# Design review: a minibinder for a bacterial GIY-YIG nuclease family protein

Target sequence: MNIIFDEHEFSLPTRIAEWEPPKKPGLYVILKADLSSSPIPLKPIYFGQTRNFAERGFLKSHENYKYWVKEAGSEDSIFIAIYIMLGSIEEERKTMEDDLIAKYRPVCN

Starting binder sequence: MKNLTVMERAEILLKFLKEEFPDIDDIYLSIKILKDGGFSFVYHVEGKEVEIPPEKIENLNPEELKEFAKEVADEVLKKLAQ

Structure prediction before any mutation:
């Protein structure tokens, strides 16, 4: 089940521990498990962008990783969904990231 | 008859929508998260999208969902003709 944020179709959310990063640029959303959320028990907590999801140090070395874990309650409660943006430049990705943050006001941004 | 969740109703609608387009394989459902914390269903047919708010289907039984799928199919056909 893909998830749409602001007309952008993100991938099926996957537990970070089980997620296989592609060598591609794009946007990502970090979600926490939240049983009060409908129709799926996931709530977005952070939007970001990268030139390469497979770059060394992505996610677990992210400066906000510890805050995501704190917000979700455990590493096992953190999910990621991505929106691949082939051929994108950093300014384009940051503009879309900023729009998503402004619209959804995720707690960890 | 048991109570159906709105997600189960959305999946039943997807089944009937696929029956309206038996020669099309690229038919699927996504969940759109709204800025107010709500959500909407988005049905994809050959790259065209039809958004269905949950209140449109939350009280429909399977027979009503079958009839509603014909209305959604008509909207899809209009978009495919553009």
């Amino acid at each position: 089940m893909n998830i749409i944020f602001d007309e952008h179709e993100f991938s099926l959310p996957t537990r970070i521990a089980e997620w296989e990063p592609p060598k591609k640029p794009g946007l990502y959303v970090i979600l926490k498990a939240d049983l009060s959320s409908s129709p799926i028990p996931l709530k977005p907590i952070y939007f970001g962008q990268t030139r390469n999801f497979a770059e060394r140090g992505f996610l677990k070395s992210h400066e906000n990783y510890k805050y995501w874990v704190k917000e979700a309650g455990s590493e096992d409660s953190i999910f990621i969904a991505i929106y691949i943006m082939l051929g994108s430049i950093e300014e384009e990705r940051k503009t879309m990231e900023d729009d998503l943050i402004a619209k959804y006001r995720p707690v960890c941004n | 008859m048991k109570n159906l969740t709105v997600m189960e109703r959305a999946e039943i609608l997807l089944k009937f929508l696929k029956e309206e387009f038996p020669d099309i394989d690229d038919i699927y459902l996504s969940i759109k998260i709204l800025k107010d914390g709500g959500f909407s269903f988005v049905y994809h047919v050959e790259g065209k999208e039809v958004e269905i708010p949950p209140e449109k289907i939350e009280n429909l039984n399977p027979e009503e969902l079958k009839e509603f799928a014909k209305e959604v199919a008509d909207e899809v056909l209009k978009k495919l003709a553009q």

The structures and binding outcomes described here all come from computation, and none has been measured.

## Step 1: Ile33 to Lys

Swapping binder Ile33 to Lys is predicted to impair binding relative to the template, the best design so far, which here is the starting sequence. Ile33, on the binder's first strand, rests against target Ile3 and Phe5 and makes backbone hydrogen bonds to target Ile4 and Tyr104. The variant has no reliable pose, plausibly because a charge suits this nonpolar patch poorly. Ile33 stays.

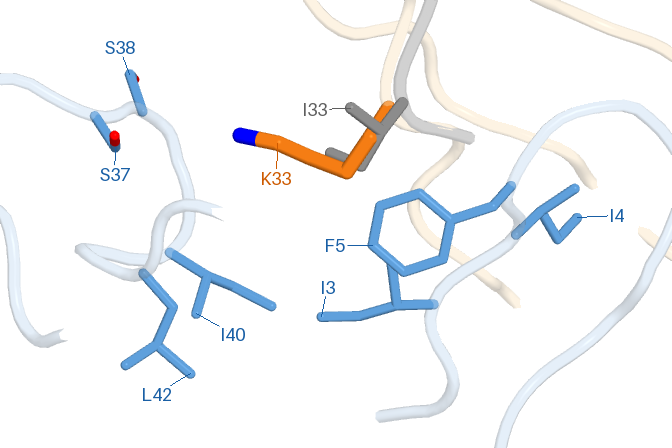
Binder Ile33 to Lys near target Ile3, Ile4, Phe5 and Ile40, with the old side chain gray, the new one orange and target residues blue. Here and below, any dashes link polar atoms that lie close in one sampled model; a bond that most other predictions lack is treated as absent in the text.

## Step 2: Val42 to Leu

With binder Val42 to Leu, predicted affinity falls sharply. Val42 contacts target Ile4 from the second strand, and the variant cannot be placed with confidence. Leucine is also nonpolar, so its longer reach or weaker preference for strands may be responsible. The swap is dropped.

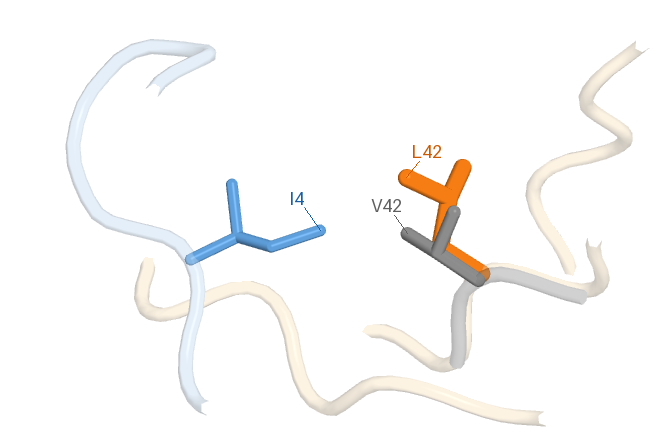
Binder Val42 to Leu beside target Ile4.

## Step 3: Phe39 to Asp

Changing binder Phe39 to Asp gives a design inferior by the score. The second-strand phenyl ring lies against Ser38 and Pro39 in a target loop. No dependable pose emerges for aspartate, whose small, charged group probably cannot replace a flat surface against proline. The template stands.

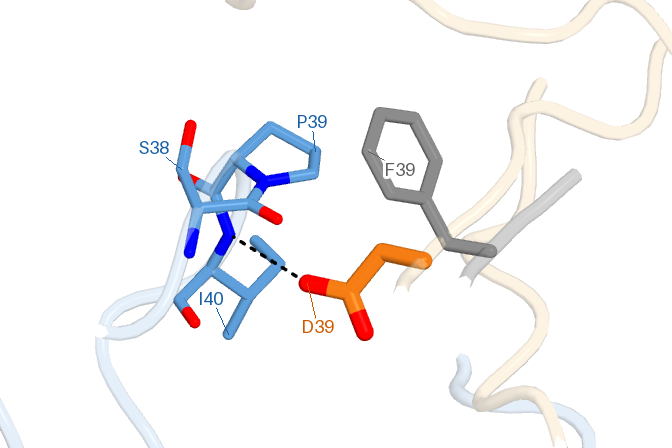
Binder Phe39 to Asp with target Ser38, Pro39 and Ile40.

## Step 4: Leu29 to His and Lys32 to Tyr

Together, binder Leu29 to His and Lys32 to Tyr are predicted to impair binding severely. On the first strand, Leu29 touches target Met1, while Lys32 lies against target Ile4 and forms a salt bridge with target Glu7. Tyrosine cannot supply that charge, but with two swaps and an uncertain pose, neither can be singled out. Both are discarded.

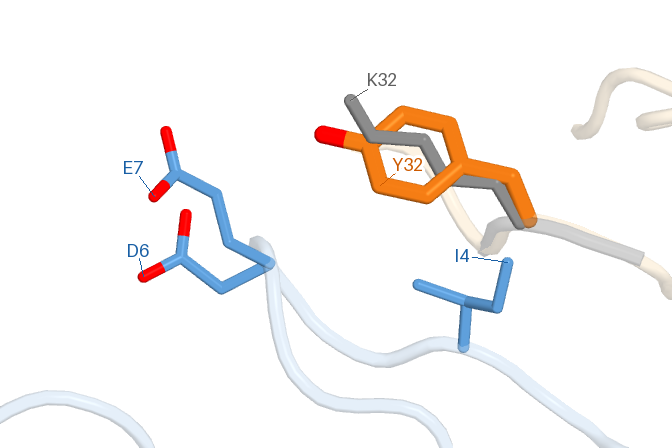
Binder Lys32 to Tyr near target Ile4, Asp6 and Glu7.

## Step 5: Ile31 to Val and Phe39 to Trp

Pairing binder Ile31 to Val with Phe39 to Trp makes predicted affinity fall. First-strand Ile31 pairs its backbone with target Asn2 and Ile4 and touches target Met1 and Pro39. Both swapped residues normally meet that proline, so shrinking one and enlarging the other may upset their fit, though no trustworthy pose shows this. Neither is kept.

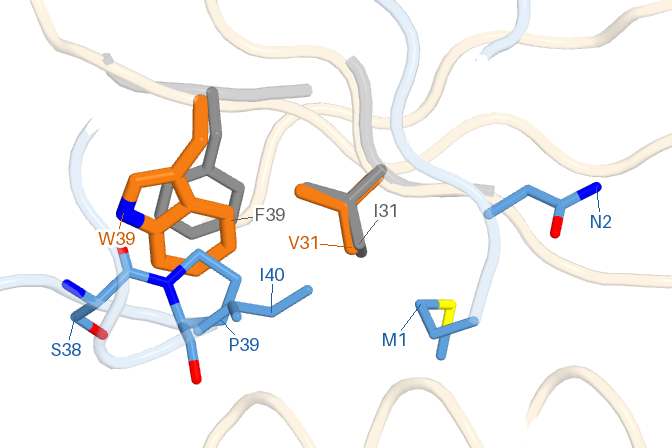
Binder Ile31 to Val and Phe39 to Trp among target Met1, Asn2, Ser38, Pro39 and Ile40.

## Step 6: Ser30 to Asn and Ile33 to Leu

The binder carrying Ser30 to Asn and Ile33 to Leu is far inferior by the score. First-strand Ser30 touches target Ile4 and hydrogen-bonds to target Glu9. Asparagine could misplace that bond, and leucine could fit differently against target Ile3 and Phe5. The new contacts are unresolved, and the template is unchanged.

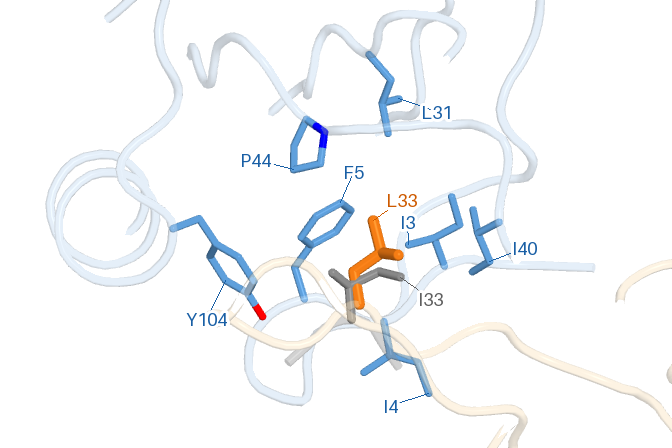
Binder Ile33 to Leu with target residues including Ile3, Ile4, Phe5 and Tyr104.

## Step 7: Leu29 to Met and Phe39 to Tyr

Binder Leu29 to Met with Phe39 to Tyr leaves predicted affinity about level. Met29 still meets target Met1, and Tyr39 still covers target Ser38 and Pro39. Preserving a flexible nonpolar chain and a six-membered ring apparently preserves the fit. With no clear gain, the swaps are not adopted.

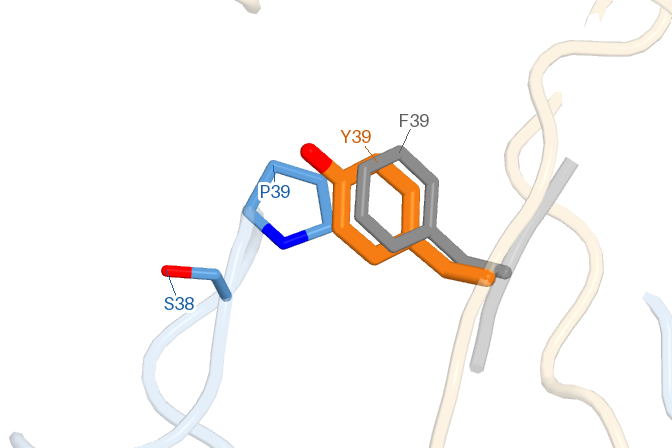
Binder Phe39 to Tyr beside target Ser38 and Pro39.

## Step 8: Ile31 to Val

On its own, binder Ile31 to Val is comparable to the template by the score. Valine retains the backbone bonds and the contacts with target Met1 and Pro39, and adds target Ile40. This suggests that the loss in step 5 comes from tryptophan or from the combination. The template keeps Ile31.

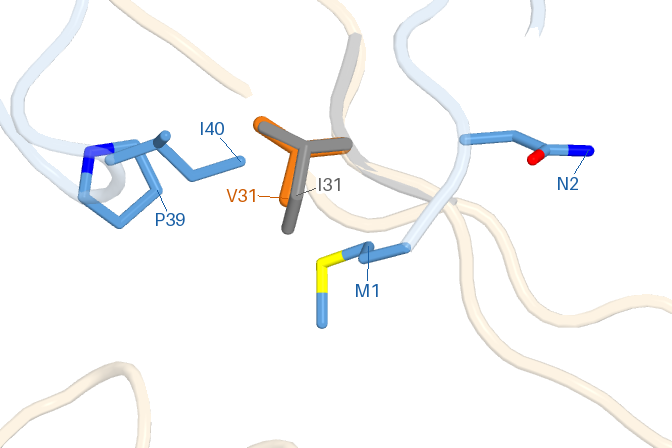
Binder Ile31 to Val with target Met1, Asn2, Pro39 and Ile40.

## Step 9: Lys32 to Gln

Swapping binder Lys32 to Gln is predicted to impair binding. Glutamine is fairly long and polar but neutral, so it cannot reproduce the salt bridge to target Glu7. That is a likely cause, although the variant's placement is too uncertain to confirm it. Lysine remains.

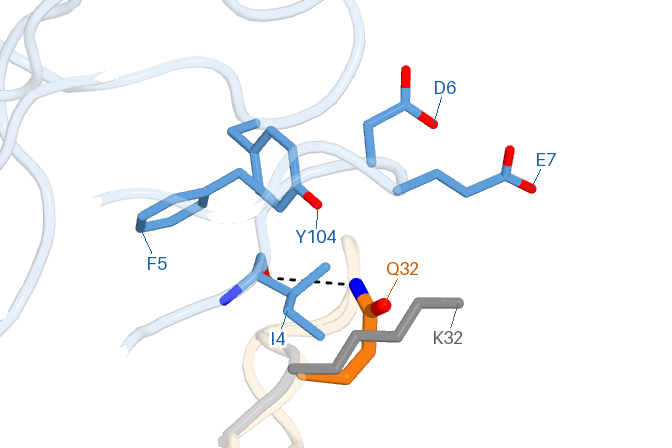
Binder Lys32 to Gln near target Ile4, Phe5, Asp6, Glu7 and Tyr104.

## Step 10: Lys32 to Val

After binder Lys32 to Val, predicted affinity falls. Valine keeps the contact with target Ile4, but the salt bridge to target Glu7 disappears. Nonpolar contact alone seems insufficient here, even from a residue well suited to strands. The swap is set aside.

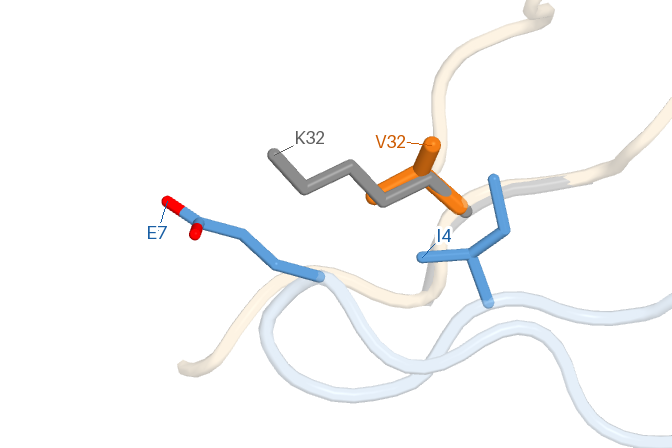
Binder Lys32 to Val beside target Ile4 and Glu7.

## Step 11: Ser30 to Tyr

Binder Ser30 to Tyr is predicted to impair binding greatly. Both residues have a hydroxyl, but tyrosine holds it much farther from the backbone. The ring may crowd target Ile4 and overshoot target Glu9, though no reliable complex is available to check. Serine is retained.

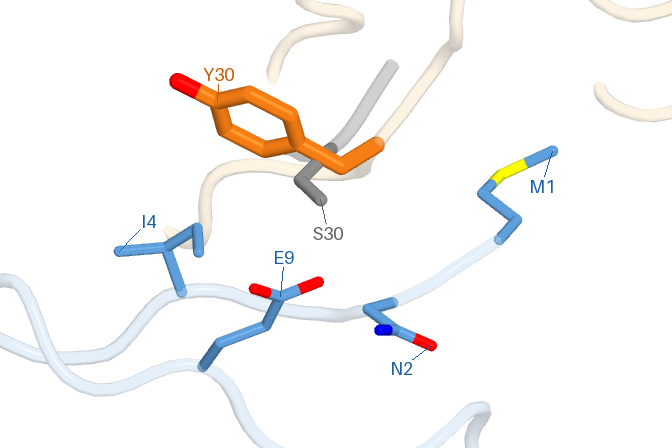
Binder Ser30 to Tyr with target Met1, Asn2, Ile4 and Glu9.

## Step 12: Leu29 to Tyr

The binder with Leu29 to Tyr is inferior by the score. Leucine's partner is target Met1, and the tyrosine variant has no convincing pose. Since methionine is tolerated in step 7, this site may prefer a pliable nonpolar chain to a rigid ring. Leu29 stays.

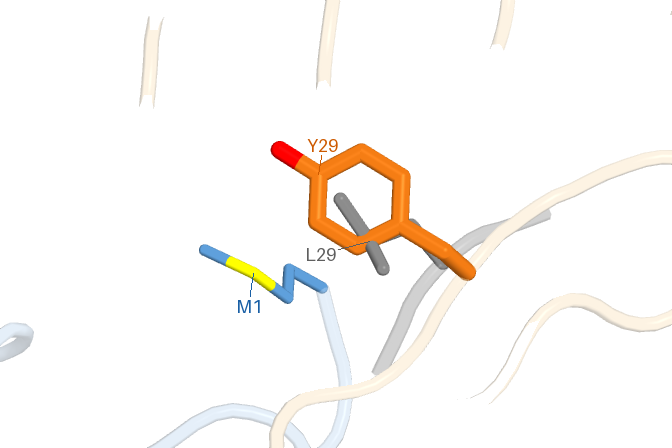
Binder Leu29 to Tyr beside target Met1.

## Step 13: Tyr28 to Phe and Leu29 to Arg

With binder Tyr28 to Phe and Leu29 to Arg, predicted affinity falls steeply. First-strand Tyr28 touches and hydrogen-bonds to target Glu9. Phenylalanine removes its hydroxyl, while arginine brings charge to the nonpolar contact with target Met1. Either could matter, and the uncertain pose cannot separate them. Both are dropped.

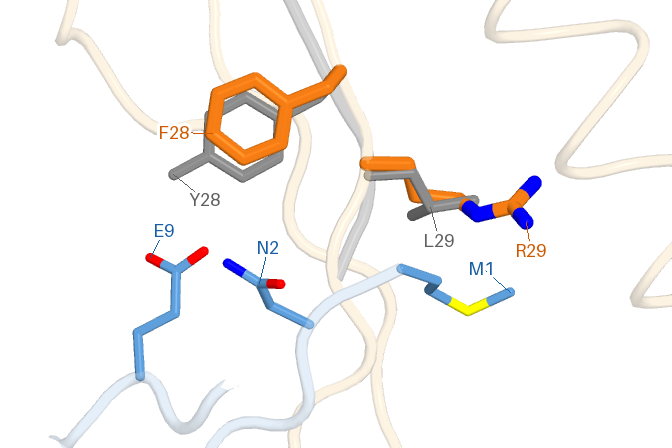
Binder Tyr28 to Phe and Leu29 to Arg near target Met1, Asn2 and Glu9.

## Step 14: Phe39 to Asn

Changing binder Phe39 to Asn is predicted to impair binding. Asparagine still touches target Ser38 and Pro39 and adds a hydrogen bond to the backbone of target Ile40. However, binder Ile31 loses target Pro39, and binder Ile33 loses target Ile3. The extra bond apparently fails to repay the lost nonpolar packing, and Phe39 remains.

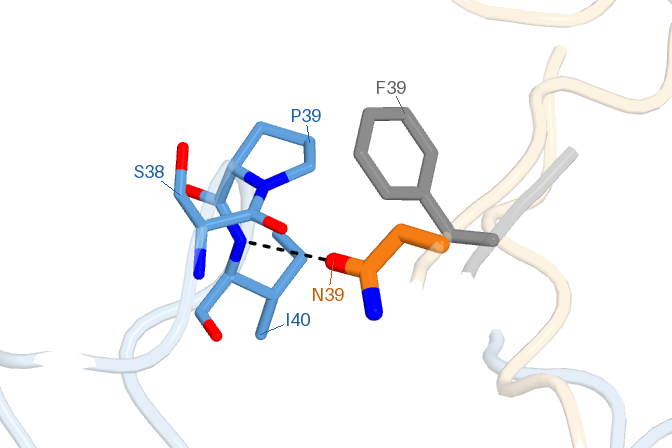
Binder Phe39 to Asn with target Ser38, Pro39 and Ile40.

## Step 15: Lys32 to Phe

Binder Lys32 to Phe proves far inferior by the score. The variant cannot be positioned reliably. Like glutamine and valine, phenylalanine offers no charge to target Glu7, and its larger penalty may reflect added bulk beside target Ile4. The template holds.

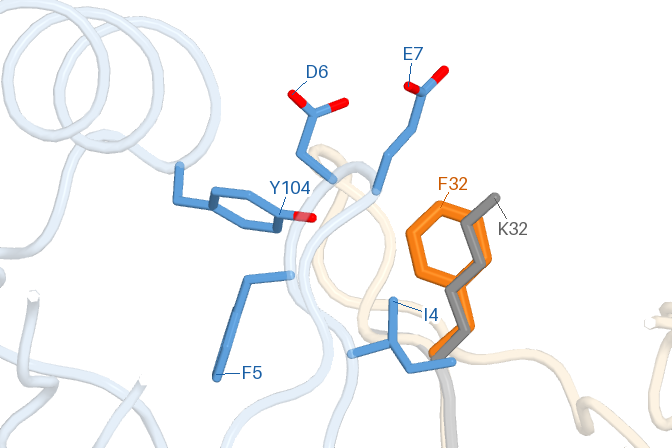
Binder Lys32 to Phe near target Ile4, Phe5, Asp6, Glu7 and Tyr104.

## Step 16: Lys35 to Pro

With binder Lys35 to Pro, predicted affinity rises markedly. The loop lysine only grazes Lys103 and Tyr104 on a target helix, whereas proline settles against both. Its ring may stiffen the loop and offer a compact nonpolar surface, and removing a positive charge near target Lys103 could also help. This design becomes the template.

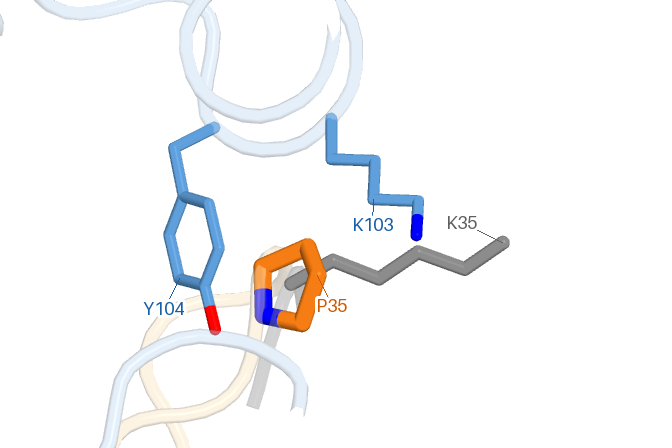
Binder Lys35 to Pro beside target Lys103 and Tyr104.

## Step 17: Ser30 to Leu and Val42 to Tyr

Adding binder Ser30 to Leu and Val42 to Tyr to the Pro35 template is predicted to impair binding severely. Leu30 touches target Asn2, Ile4 and Glu9 but lacks serine's hydrogen bond, while Tyr42 gives up target Ile4 and finds no lasting partner. Binder Tyr28 also loses its hold on target Glu9.

Binder Met7 and Phe41 gain contact with target Pro39, which evidently does not compensate. The pair is discarded.

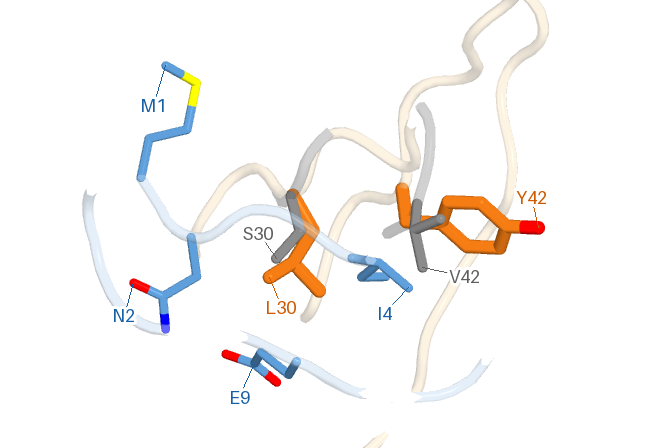
Binder Ser30 to Leu and Val42 to Tyr with target Met1, Asn2, Ile4 and Glu9.

## Step 18: Ile31 to Leu

Swapping binder Ile31 to Leu has little effect on predicted affinity. In this template, Ile31 already touches target Met1, Pro39 and Ile40. Leucine keeps these contacts and the backbone pairing, and also reaches target Ile3. The position seems to accept several aliphatic shapes, and Ile31 is retained.

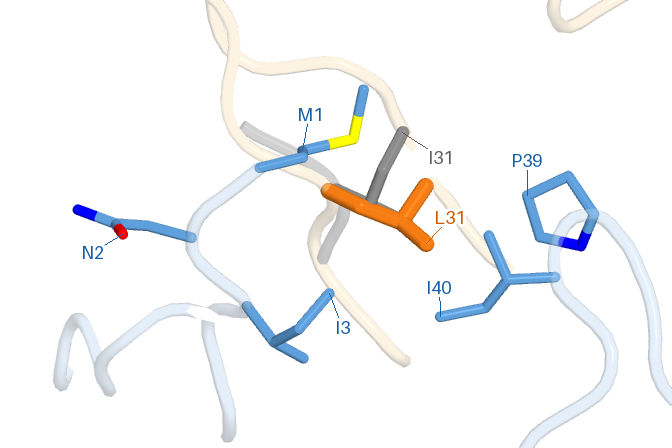
Binder Ile31 to Leu among target Met1, Asn2, Ile3, Pro39 and Ile40.

## Step 19: His44 to Gln and Glu49 to Trp

The binder with His44 to Gln and Glu49 to Trp is superior by the score. Second-strand His44 only brushes target Ile4 and Glu9, whereas Gln44 hydrogen-bonds to that glutamate. Third-strand Glu49 has no consistent partner, while Trp49 spreads across target Ile4, Glu7 and Glu9. Elsewhere, binder Met7 gains target Pro39, and binder Lys32 now touches target Asp6 and hydrogen-bonds to its backbone.

The new bonds, the broad indole surface and the removal of a negative charge near an acidic patch could all contribute, but neither swap is tested alone. Both enter the template.

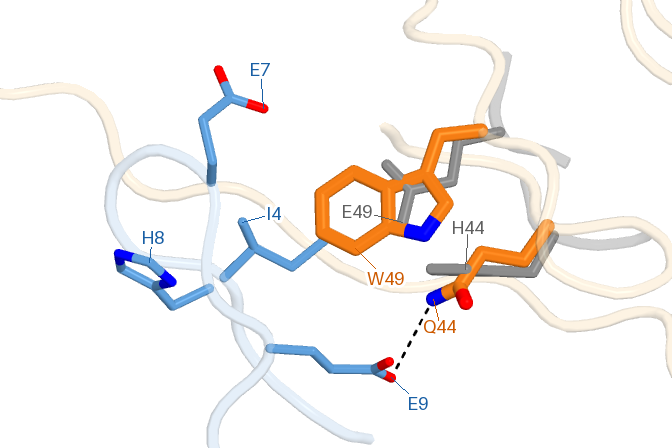
Binder His44 to Gln and Glu49 to Trp with target Ile4, Glu7, His8 and Glu9.

## The resulting design

The best design combines Lys35 to Pro, His44 to Gln and Glu49 to Trp. It is far superior to the start by the score, and its interface is predicted with confidence.

Final binder sequence: MKNLTVMERAEILLKFLKEEFPDIDDIYLSIKILPDGGFSFVYQVEGKWVEIPPEKIENLNPEELKEFAKEVADEVLKKLAQ

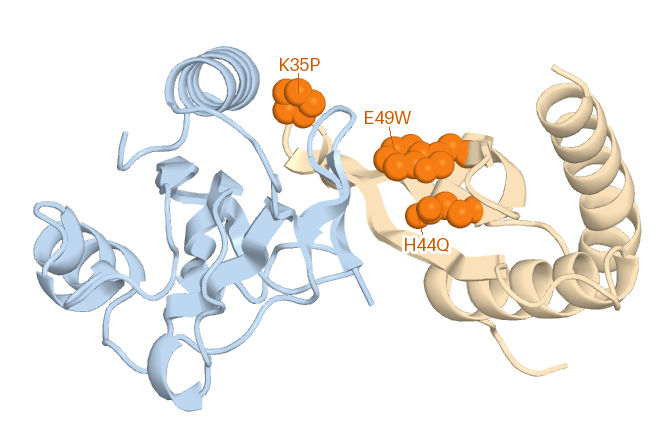
The whole final complex, with the target pale blue, the binder pale orange and side chains that differ from the start as orange spheres.

## What this target wants from a binder

The predictions favor a binder strand that pairs with target Asn2 and Ile4 through the backbones of positions 31 and 33, with nonpolar side chains around it. Binder position 31 accepts isoleucine, valine or leucine. Position 33 does best as isoleucine among the residues tried, and position 29 suits leucine or methionine against target Met1. Binder Phe39, or tyrosine in its place, covers target Ser38 and Pro39, with the helical binder residue Met7 also meeting target Met1 and Pro39.

Around target Ile4, the predictions favor small residues at binder positions 30 and 42, namely serine and valine. The neighboring acidic residues are matched by polar partners: binder Lys32 for target Glu7, and binder Ser30 and Gln44 for target Glu9. The predicted gains come from positions that initially make little contact, through binder Pro35 against target Lys103 and Tyr104, and through binder Gln44 and Trp49 as a pair.

The same predictions argue against removing the charge at binder position 32, enlarging 30 or 42, or placing lysine at 33, tyrosine at 29 or a small polar residue at 39. They favor preserving the central contacts and extending the interface at its edges.